How does a nanobody hold on to a patch that is mostly hydrophobic, yet interrupted by acidic side chains and exposed backbone? Covering nonpolar surface is favorable, but a polar group buried without a partner carries a cost. That is the problem posed by this site on a HigA family addiction module antidote protein from unclassified Xanthomonadales.

Target sequence: MATINKQRPPVHPGDILAEEFLLPMHMSQYRLAKECQMSPRHVNELVKRLRAVTAPTALALGKFFGVDPQWWMNLQSHYELELARRSTVVAKKVARVKPFANAA

Starting nanobody: EVQLVESGGGLVQAGESLRLSCAASGSISNIIISGWYRQPPGKQREGVAAIVGSGNKFYAESVKGRFAISKANAKNTVYLQMNSLRPEDTAVYYCKVLVDIESYWGQGTQVTVSS

All structures and outcomes here come from computed models of the interface, with no affinity measured. Numbering runs sequentially along each chain, without an antibody numbering scheme. Each step edits the incumbent, the best nanobody so far, and is compared with it.

## Step 1: Position 54

In CDR2, S54 rests against target G66 and hydrogen-bonds to its backbone. What does S to G at position 54 do?

Prediction: Binding is about the same, so the starting design stays. Glycine loses the bond and only grazes G66, suggesting that the serine contributes little here.

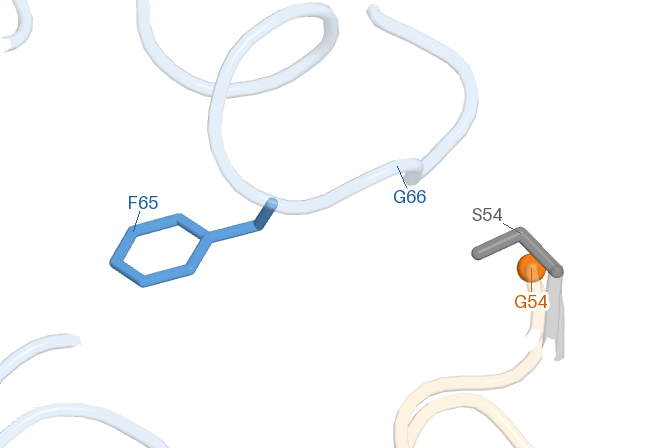
S to G at position 54 near target F65 and G66, with the old side chain gray, the new one orange and target residues blue. Throughout, dashed lines are the polar contacts of just the one model drawn; the text goes by what most predictions agree on, which may be fewer bonds.

## Step 2: CDR2 and position 103

Binder N56 brushes target F64, F65 and G66, F58 lies against M25, Y59 skims M25 and H26, and S103 hydrogen-bonds to E20. What follows from N to F at position 56, F to L at 58, Y to N at 59 and S to N at 103?

Prediction: The variant binds more weakly and is dropped. The model cannot place it reliably, leaving no contacts to explain the loss.

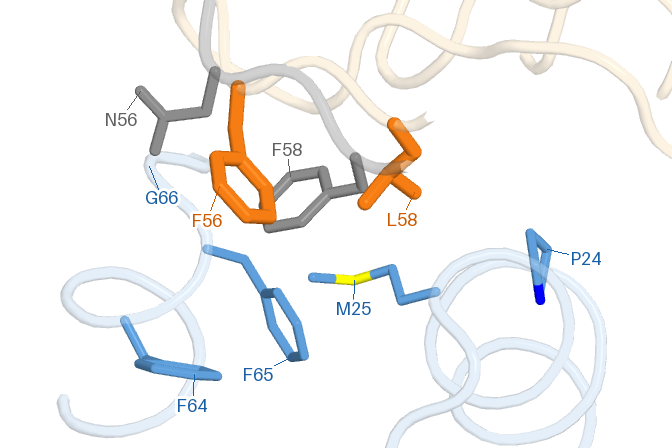
F to L at position 58 and N to F at 56, near target M25, F64 and F65.

## Step 3: Position 32

I32, in CDR1, sits against target V67 and W71. How does I to V at position 32 fare?

Prediction: Binding holds level, and isoleucine stays. Valine reaches both partners, so the extra carbon seems dispensable.

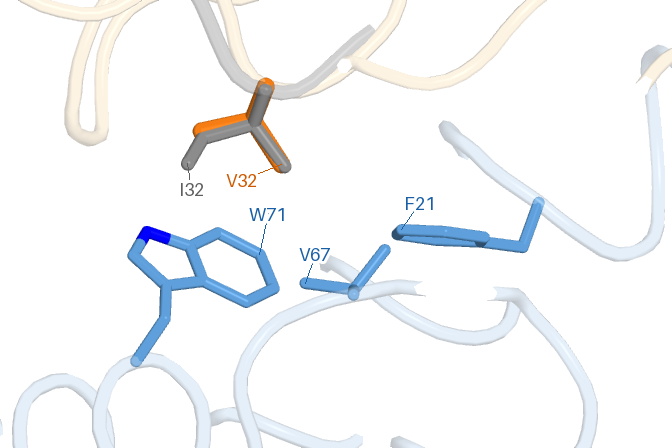
I to V at position 32, with target F21, V67 and W71.

## Step 4: Positions 32 and 100

Binder I32 touches target V67 and W71, while the backbone of D100, in CDR3, hydrogen-bonds to W71. What about I to L at position 32 with D to E at 100?

Prediction: Weaker binding leaves the incumbent in place. Leucine misses V67, and glutamate loses the W71 bond and only grazes target L75. Either loss could be responsible, and new CDR2 contacts with target F65 apparently fail to compensate.

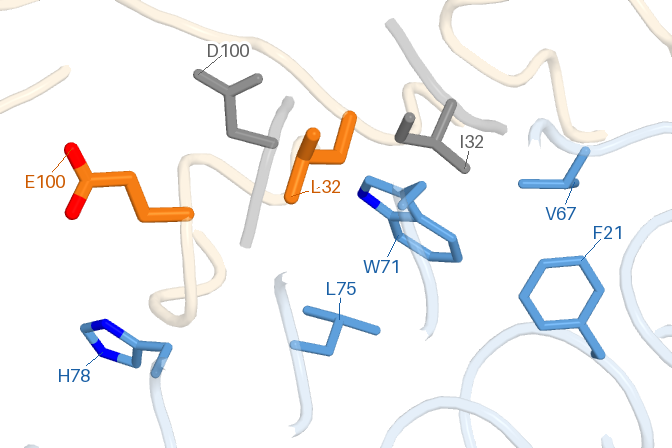
I to L at position 32 and D to E at 100, near target V67, W71 and L75.

## Step 5: Positions 100 and 101

Next to D100 and its backbone bond to target W71, binder I101 leans on target L75 and H78. What comes of D to N at position 100 and I to M at 101?

Prediction: Binding is stronger, and this pair enters the incumbent. Both positions keep their partners and a few contacts elsewhere lapse, so the contacts do not explain the gain. Flexible methionine may fit the helix better, or removing a charge may help.

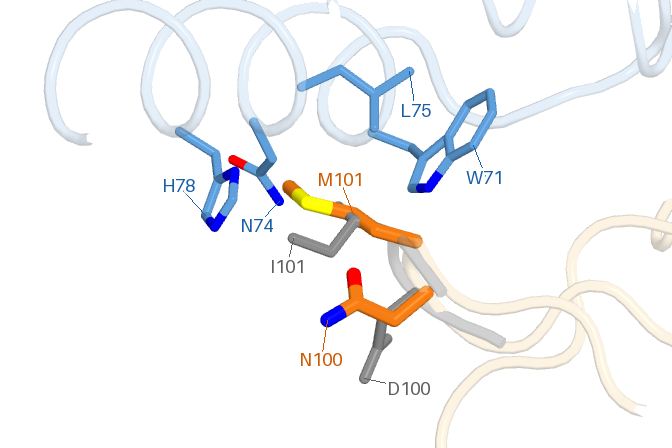
D to N at position 100 and I to M at 101, beside target W71, L75 and H78.

## Step 6: Positions 54 and 100

Binder S54 bonds to the backbone of target G66, and the N100 backbone to W71. What happens with S to G at position 54 and N to D at 100?

Prediction: Binding hardly moves, and neither edit is kept. Glycine bonds to G66 through its own backbone, and aspartate retains the W71 bond. This hints that methionine mattered more than charge in step 5.

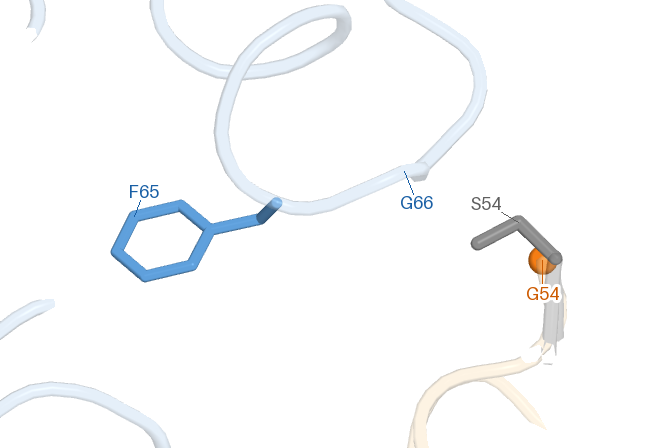
S to G at position 54, beside target F65 and G66.

## Step 7: Position 30

N30, in CDR1, has no lasting contact with the target. What is the effect of N to M at position 30?

Prediction: There is no appreciable change in binding, so asparagine remains. Methionine finds no steady partner either.

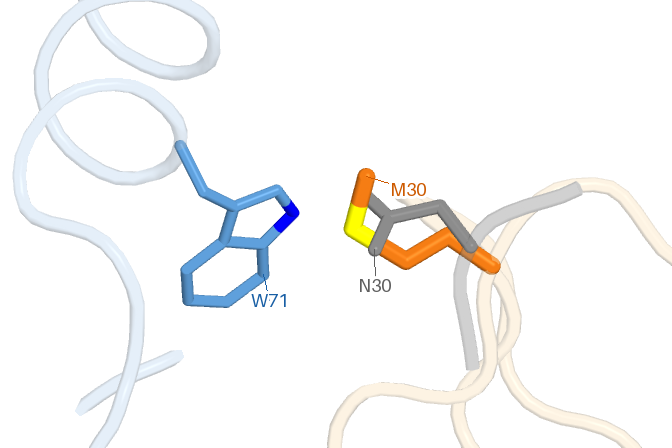
N to M at position 30, with target W71.

## Step 8: Position 101

Binder M101 lies along target L75 and H78. How does M to V at position 101 compare?

Prediction: Valine gives weaker binding, so methionine stays. It touches the same two residues, but a short, branched side chain probably covers them less well.

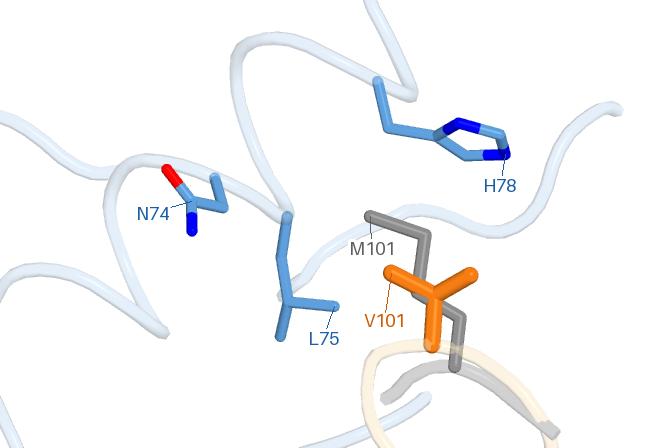
M to V at position 101, against target N74, L75 and H78.

## Step 9: Positions 52 and 57

In CDR2, V52 touches target V67, while K57 has no steady partner. What results from V to S at position 52 and K to T at 57?

Prediction: The pair makes binding stronger and is carried forward. Serine hydrogen-bonds to the backbone of target F65 and G66, while binder S54 and N56 add bonds to the G66 and F64 backbone. Threonine makes no steady contact. A small hydroxyl plausibly suits this exposed backbone, though the two edits are not tested separately.

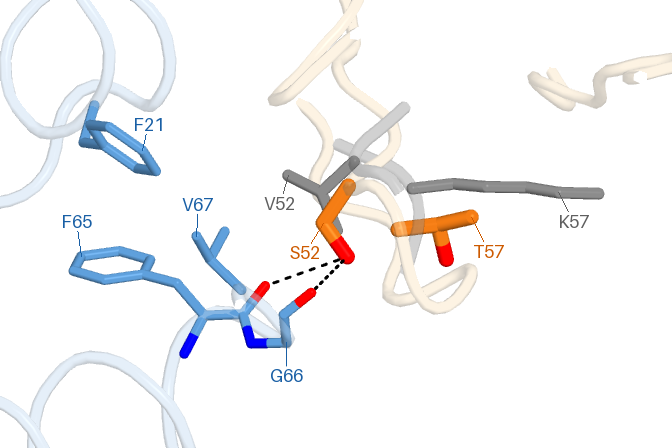
V to S at position 52 and K to T at 57, with target F65, G66 and V67.

## Step 10: Positions 33 and 96

Binder I33 rests on target F21, and K96 forms a salt bridge with target E20. What do I to Y at position 33 and K to H at 96 bring?

Prediction: Binding weakens, and the incumbent stands. Both new residues hydrogen-bond to E20, and tyrosine still touches F21, but the salt bridge is gone. Mostly neutral histidine may be a poor substitute for lysine, or tyrosine may be too bulky.

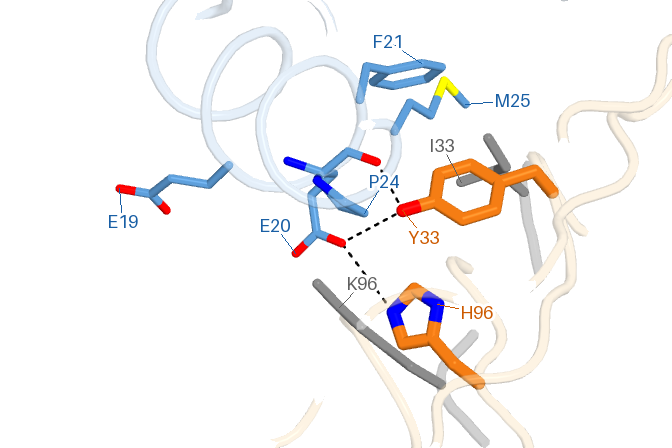
I to Y at position 33 and K to H at 96, near target E20 and F21.

## Step 11: Positions 50 and 58

Binder A50 just reaches target M25, and F58 covers M25 and F65. What about A to V at position 50 with F to M at 58?

Prediction: Binding is comparable, and the pair is set aside. Valine settles against M25, while methionine keeps both partners and adds target M27. This patch seems to accept different hydrophobic shapes without rewarding extra contact.

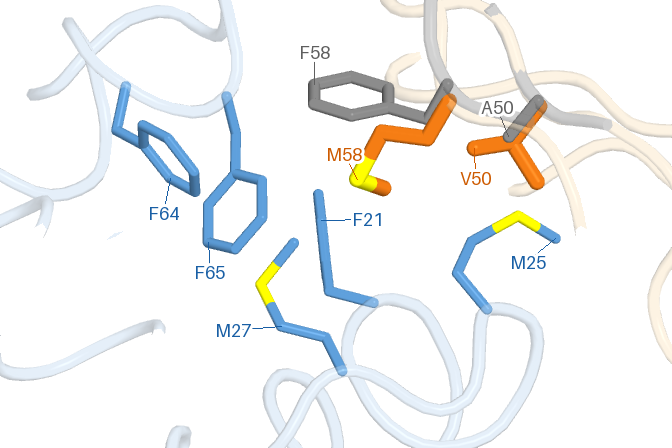
A to V at position 50 and F to M at 58, around target M25, M27 and F65.

## Step 12: Position 56

Binder N56 hydrogen-bonds to the backbone of target F64 and touches F65 and G66. What does N to S at position 56 do?

Prediction: Binding stays much the same, and N56 is retained. Serine loses the bond and only skims F65 and G66, so these contacts appear optional.

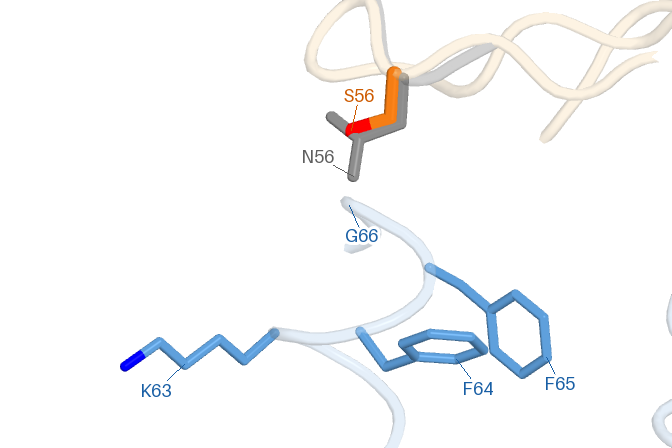
N to S at position 56, near target F64, F65 and G66.

## Step 13: Position 98

L98, in CDR3, nestles against target E20 and W71. How does L to K at position 98 turn out?

Prediction: With lysine, binding is weaker, so leucine stays. Lysine forms a salt bridge with E20 and still touches W71, while binder M101 loses a contact with target V11. A charge probably costs more in this hydrophobic spot than a second bridge to E20 repays.

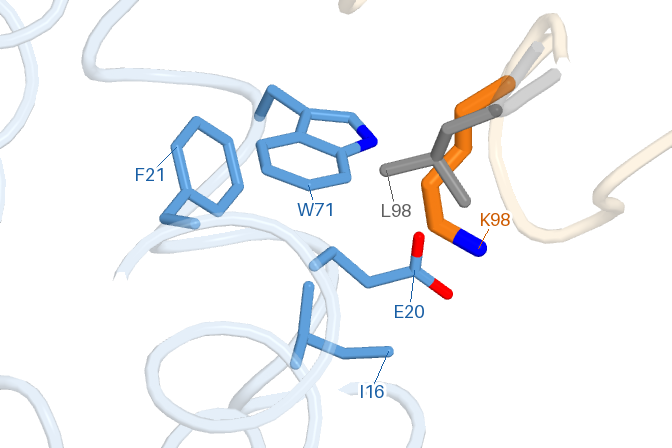
L to K at position 98, among target I16, E20, F21 and W71.

## Step 14: Across the CDRs

Binder I33 touches target F21, S52 bonds to the F65 and G66 backbone, N100 bonds to W71, and M101 meets V11, L75 and H78. What follows from I to E at position 33, S to V at 52, N to D at 100 and M to I at 101?

Prediction: Binding is far weaker, and all four are discarded. Glutamate lands near the like charge of target E20, valine cannot make serine's bonds, and isoleucine misses V11. Binder N56 also loses its contacts, though the W71 bond survives. Repulsion and lost CDR2 bonds are likely contributors, in unknown shares.

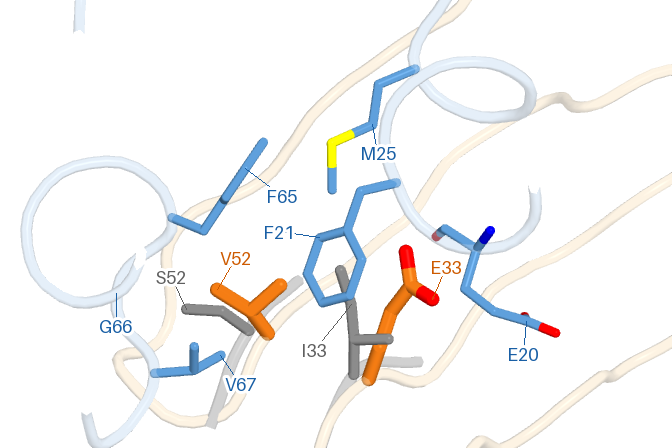
I to E at position 33 and S to V at 52, near target E20, F21, F65 and G66.

## Step 15: Positions 33 and 52

Binder I33 lies on target F21, and S52 bonds to the F65 and G66 backbone. What happens with I to L at position 33 and S to K at 52?

Prediction: Far weaker binding rules the pair out. Leucine touches target E20 instead of F21, and lysine presses against F21 and F65 without serine's bonds. A long, charged side chain between aromatic rings may disturb the fit.

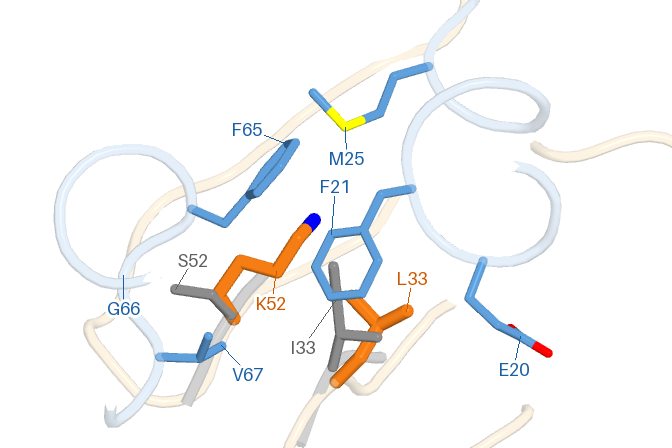
I to L at position 33 and S to K at 52, near target E20, F21 and F65.

## Step 16: Position 33

Binder I33 still contacts target F21. What does I to L at position 33 do alone?

Prediction: Binding comes out stronger, and L33 joins the incumbent. Leucine touches both F21 and M25 of the target, perhaps because it branches farther from the backbone. This points to lysine as the cause of the loss in step 15.

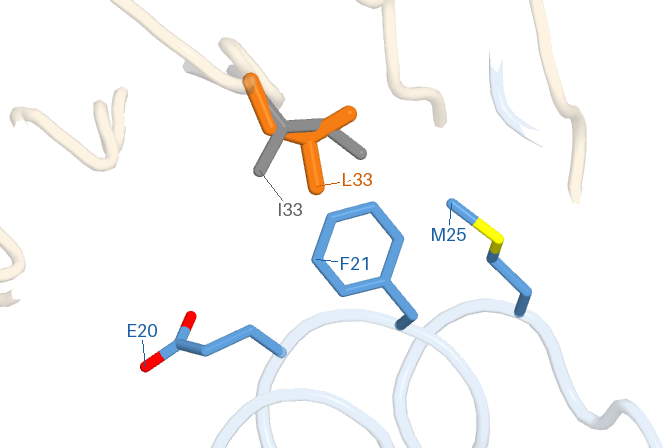
I to L at position 33, with target E20, F21 and M25.

## Step 17: Positions 29 and 102

Neither binder S29 nor E102 touches the target steadily. What comes of S to D at position 29 and E to D at 102?

Prediction: Binding is essentially unchanged, as is the incumbent. Neither aspartate engages the target, which probably explains the lack of effect.

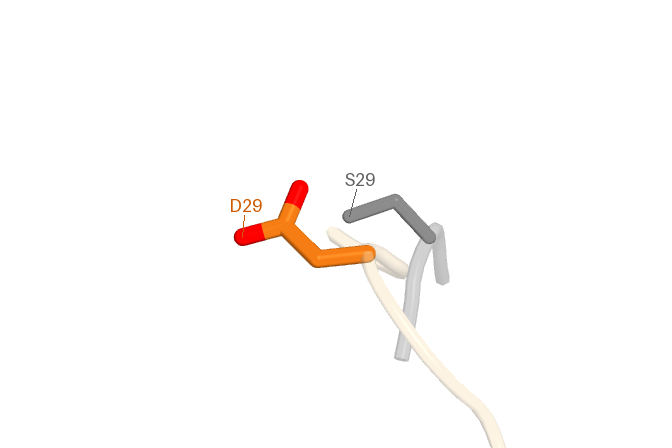
S to D at position 29, with no target residue close enough to draw.

## Step 18: CDR1 and CDR2

Binder I28 and S29 lack steady contacts, G53 grazes target G66, and S54 bonds to G66 through both side chain and backbone. What results from I to T at position 28, S to D at 29, G to S at 53 and S to L at 54?

Prediction: Binding is stronger, and all four are adopted. Leucine keeps the backbone bond and extends onto target V67, serine brushes G66, V67 and D68, and the CDR1 pair makes no steady contact. Added hydrophobic cover is a plausible cause, but no edit is isolated.

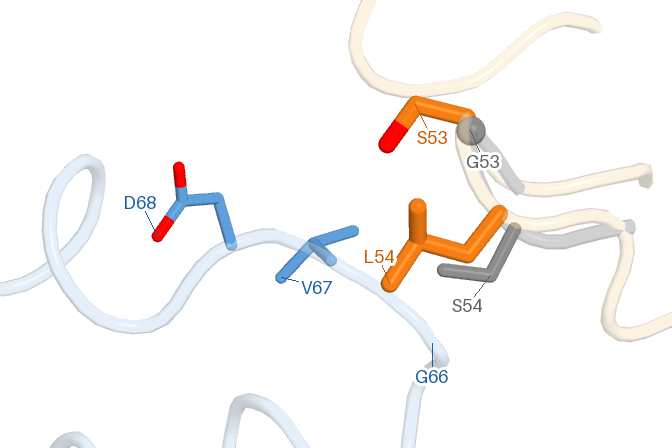
G to S at position 53 and S to L at 54, along target G66, V67 and D68.

## Step 19: Positions 56 and 98

Binder N56 bonds to the target F64 backbone and touches F65 and G66, while L98 meets E20 and W71. How do N to Y at position 56 and L to F at 98 fare?

Prediction: The result is weaker binding, so the incumbent holds. Tyrosine loses the F64 bond, phenylalanine adds target I16, and binder N100 loses its bond to W71. Since the F64 bond was expendable in step 12, crowding by one or both rings seems the likelier cause.

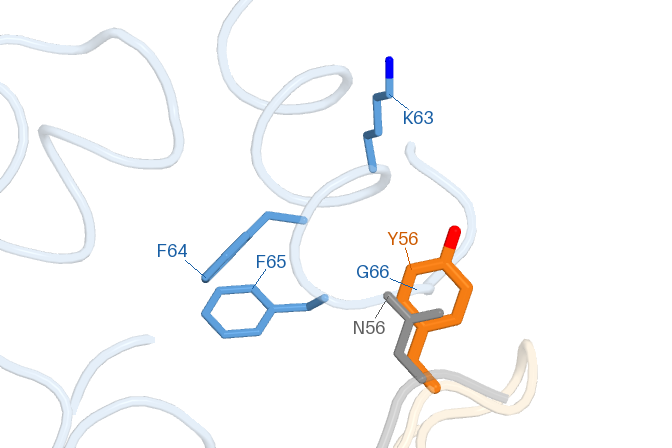
N to Y at position 56, beside target F64, F65 and G66.

## What does this target want from a binder?

The best design is the incumbent from step 18, which combines the edits of steps 5, 9, 16 and 18. Its modelled interface is confident, and its predicted binding is far stronger than at the start.

Final nanobody: EVQLVESGGGLVQAGESLRLSCAASGSTDNIILSGWYRQPPGKQREGVAAISSLGNTFYAESVKGRFAISKANAKNTVYLQMNSLRPEDTAVYYCKVLVNMESYWGQGTQVTVSS

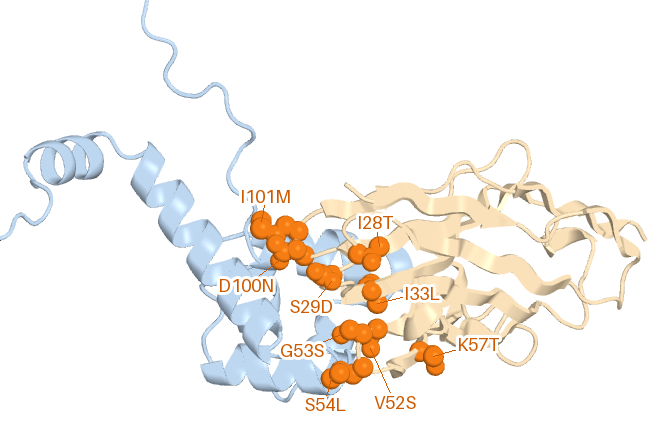
The final complex, with the target pale blue, the binder pale orange and side chains that differ from the start as orange spheres.

The predictions favor medium-sized aliphatic side chains across the hydrophobic surface: isoleucine or valine at binder position 32 against target V67 and W71, leucine at 33 on F21 and M25, leucine at 98 beside W71, and flexible methionine at 101 on V11, L75 and H78. Binder Y37 and F58 complete the cover over target P24, M25 and F65.

Along the target backbone from F64 to G66, the favored arrangement has a small hydrogen-bonding serine at binder position 52, with L54 reaching V67. Position 56 accepts asparagine or serine. Target E20 pairs with binder K96 and S103, while either asparagine or aspartate at 100 preserves the backbone bond to W71.

The models argue against lysine at 52 or 98 and valine at 101. An acid at 33, aromatic rings at 33, 56 or 98, and histidine at 96 are also suspect, though each appears only alongside other edits. Changes confined to positions away from the target leave predicted binding about the same.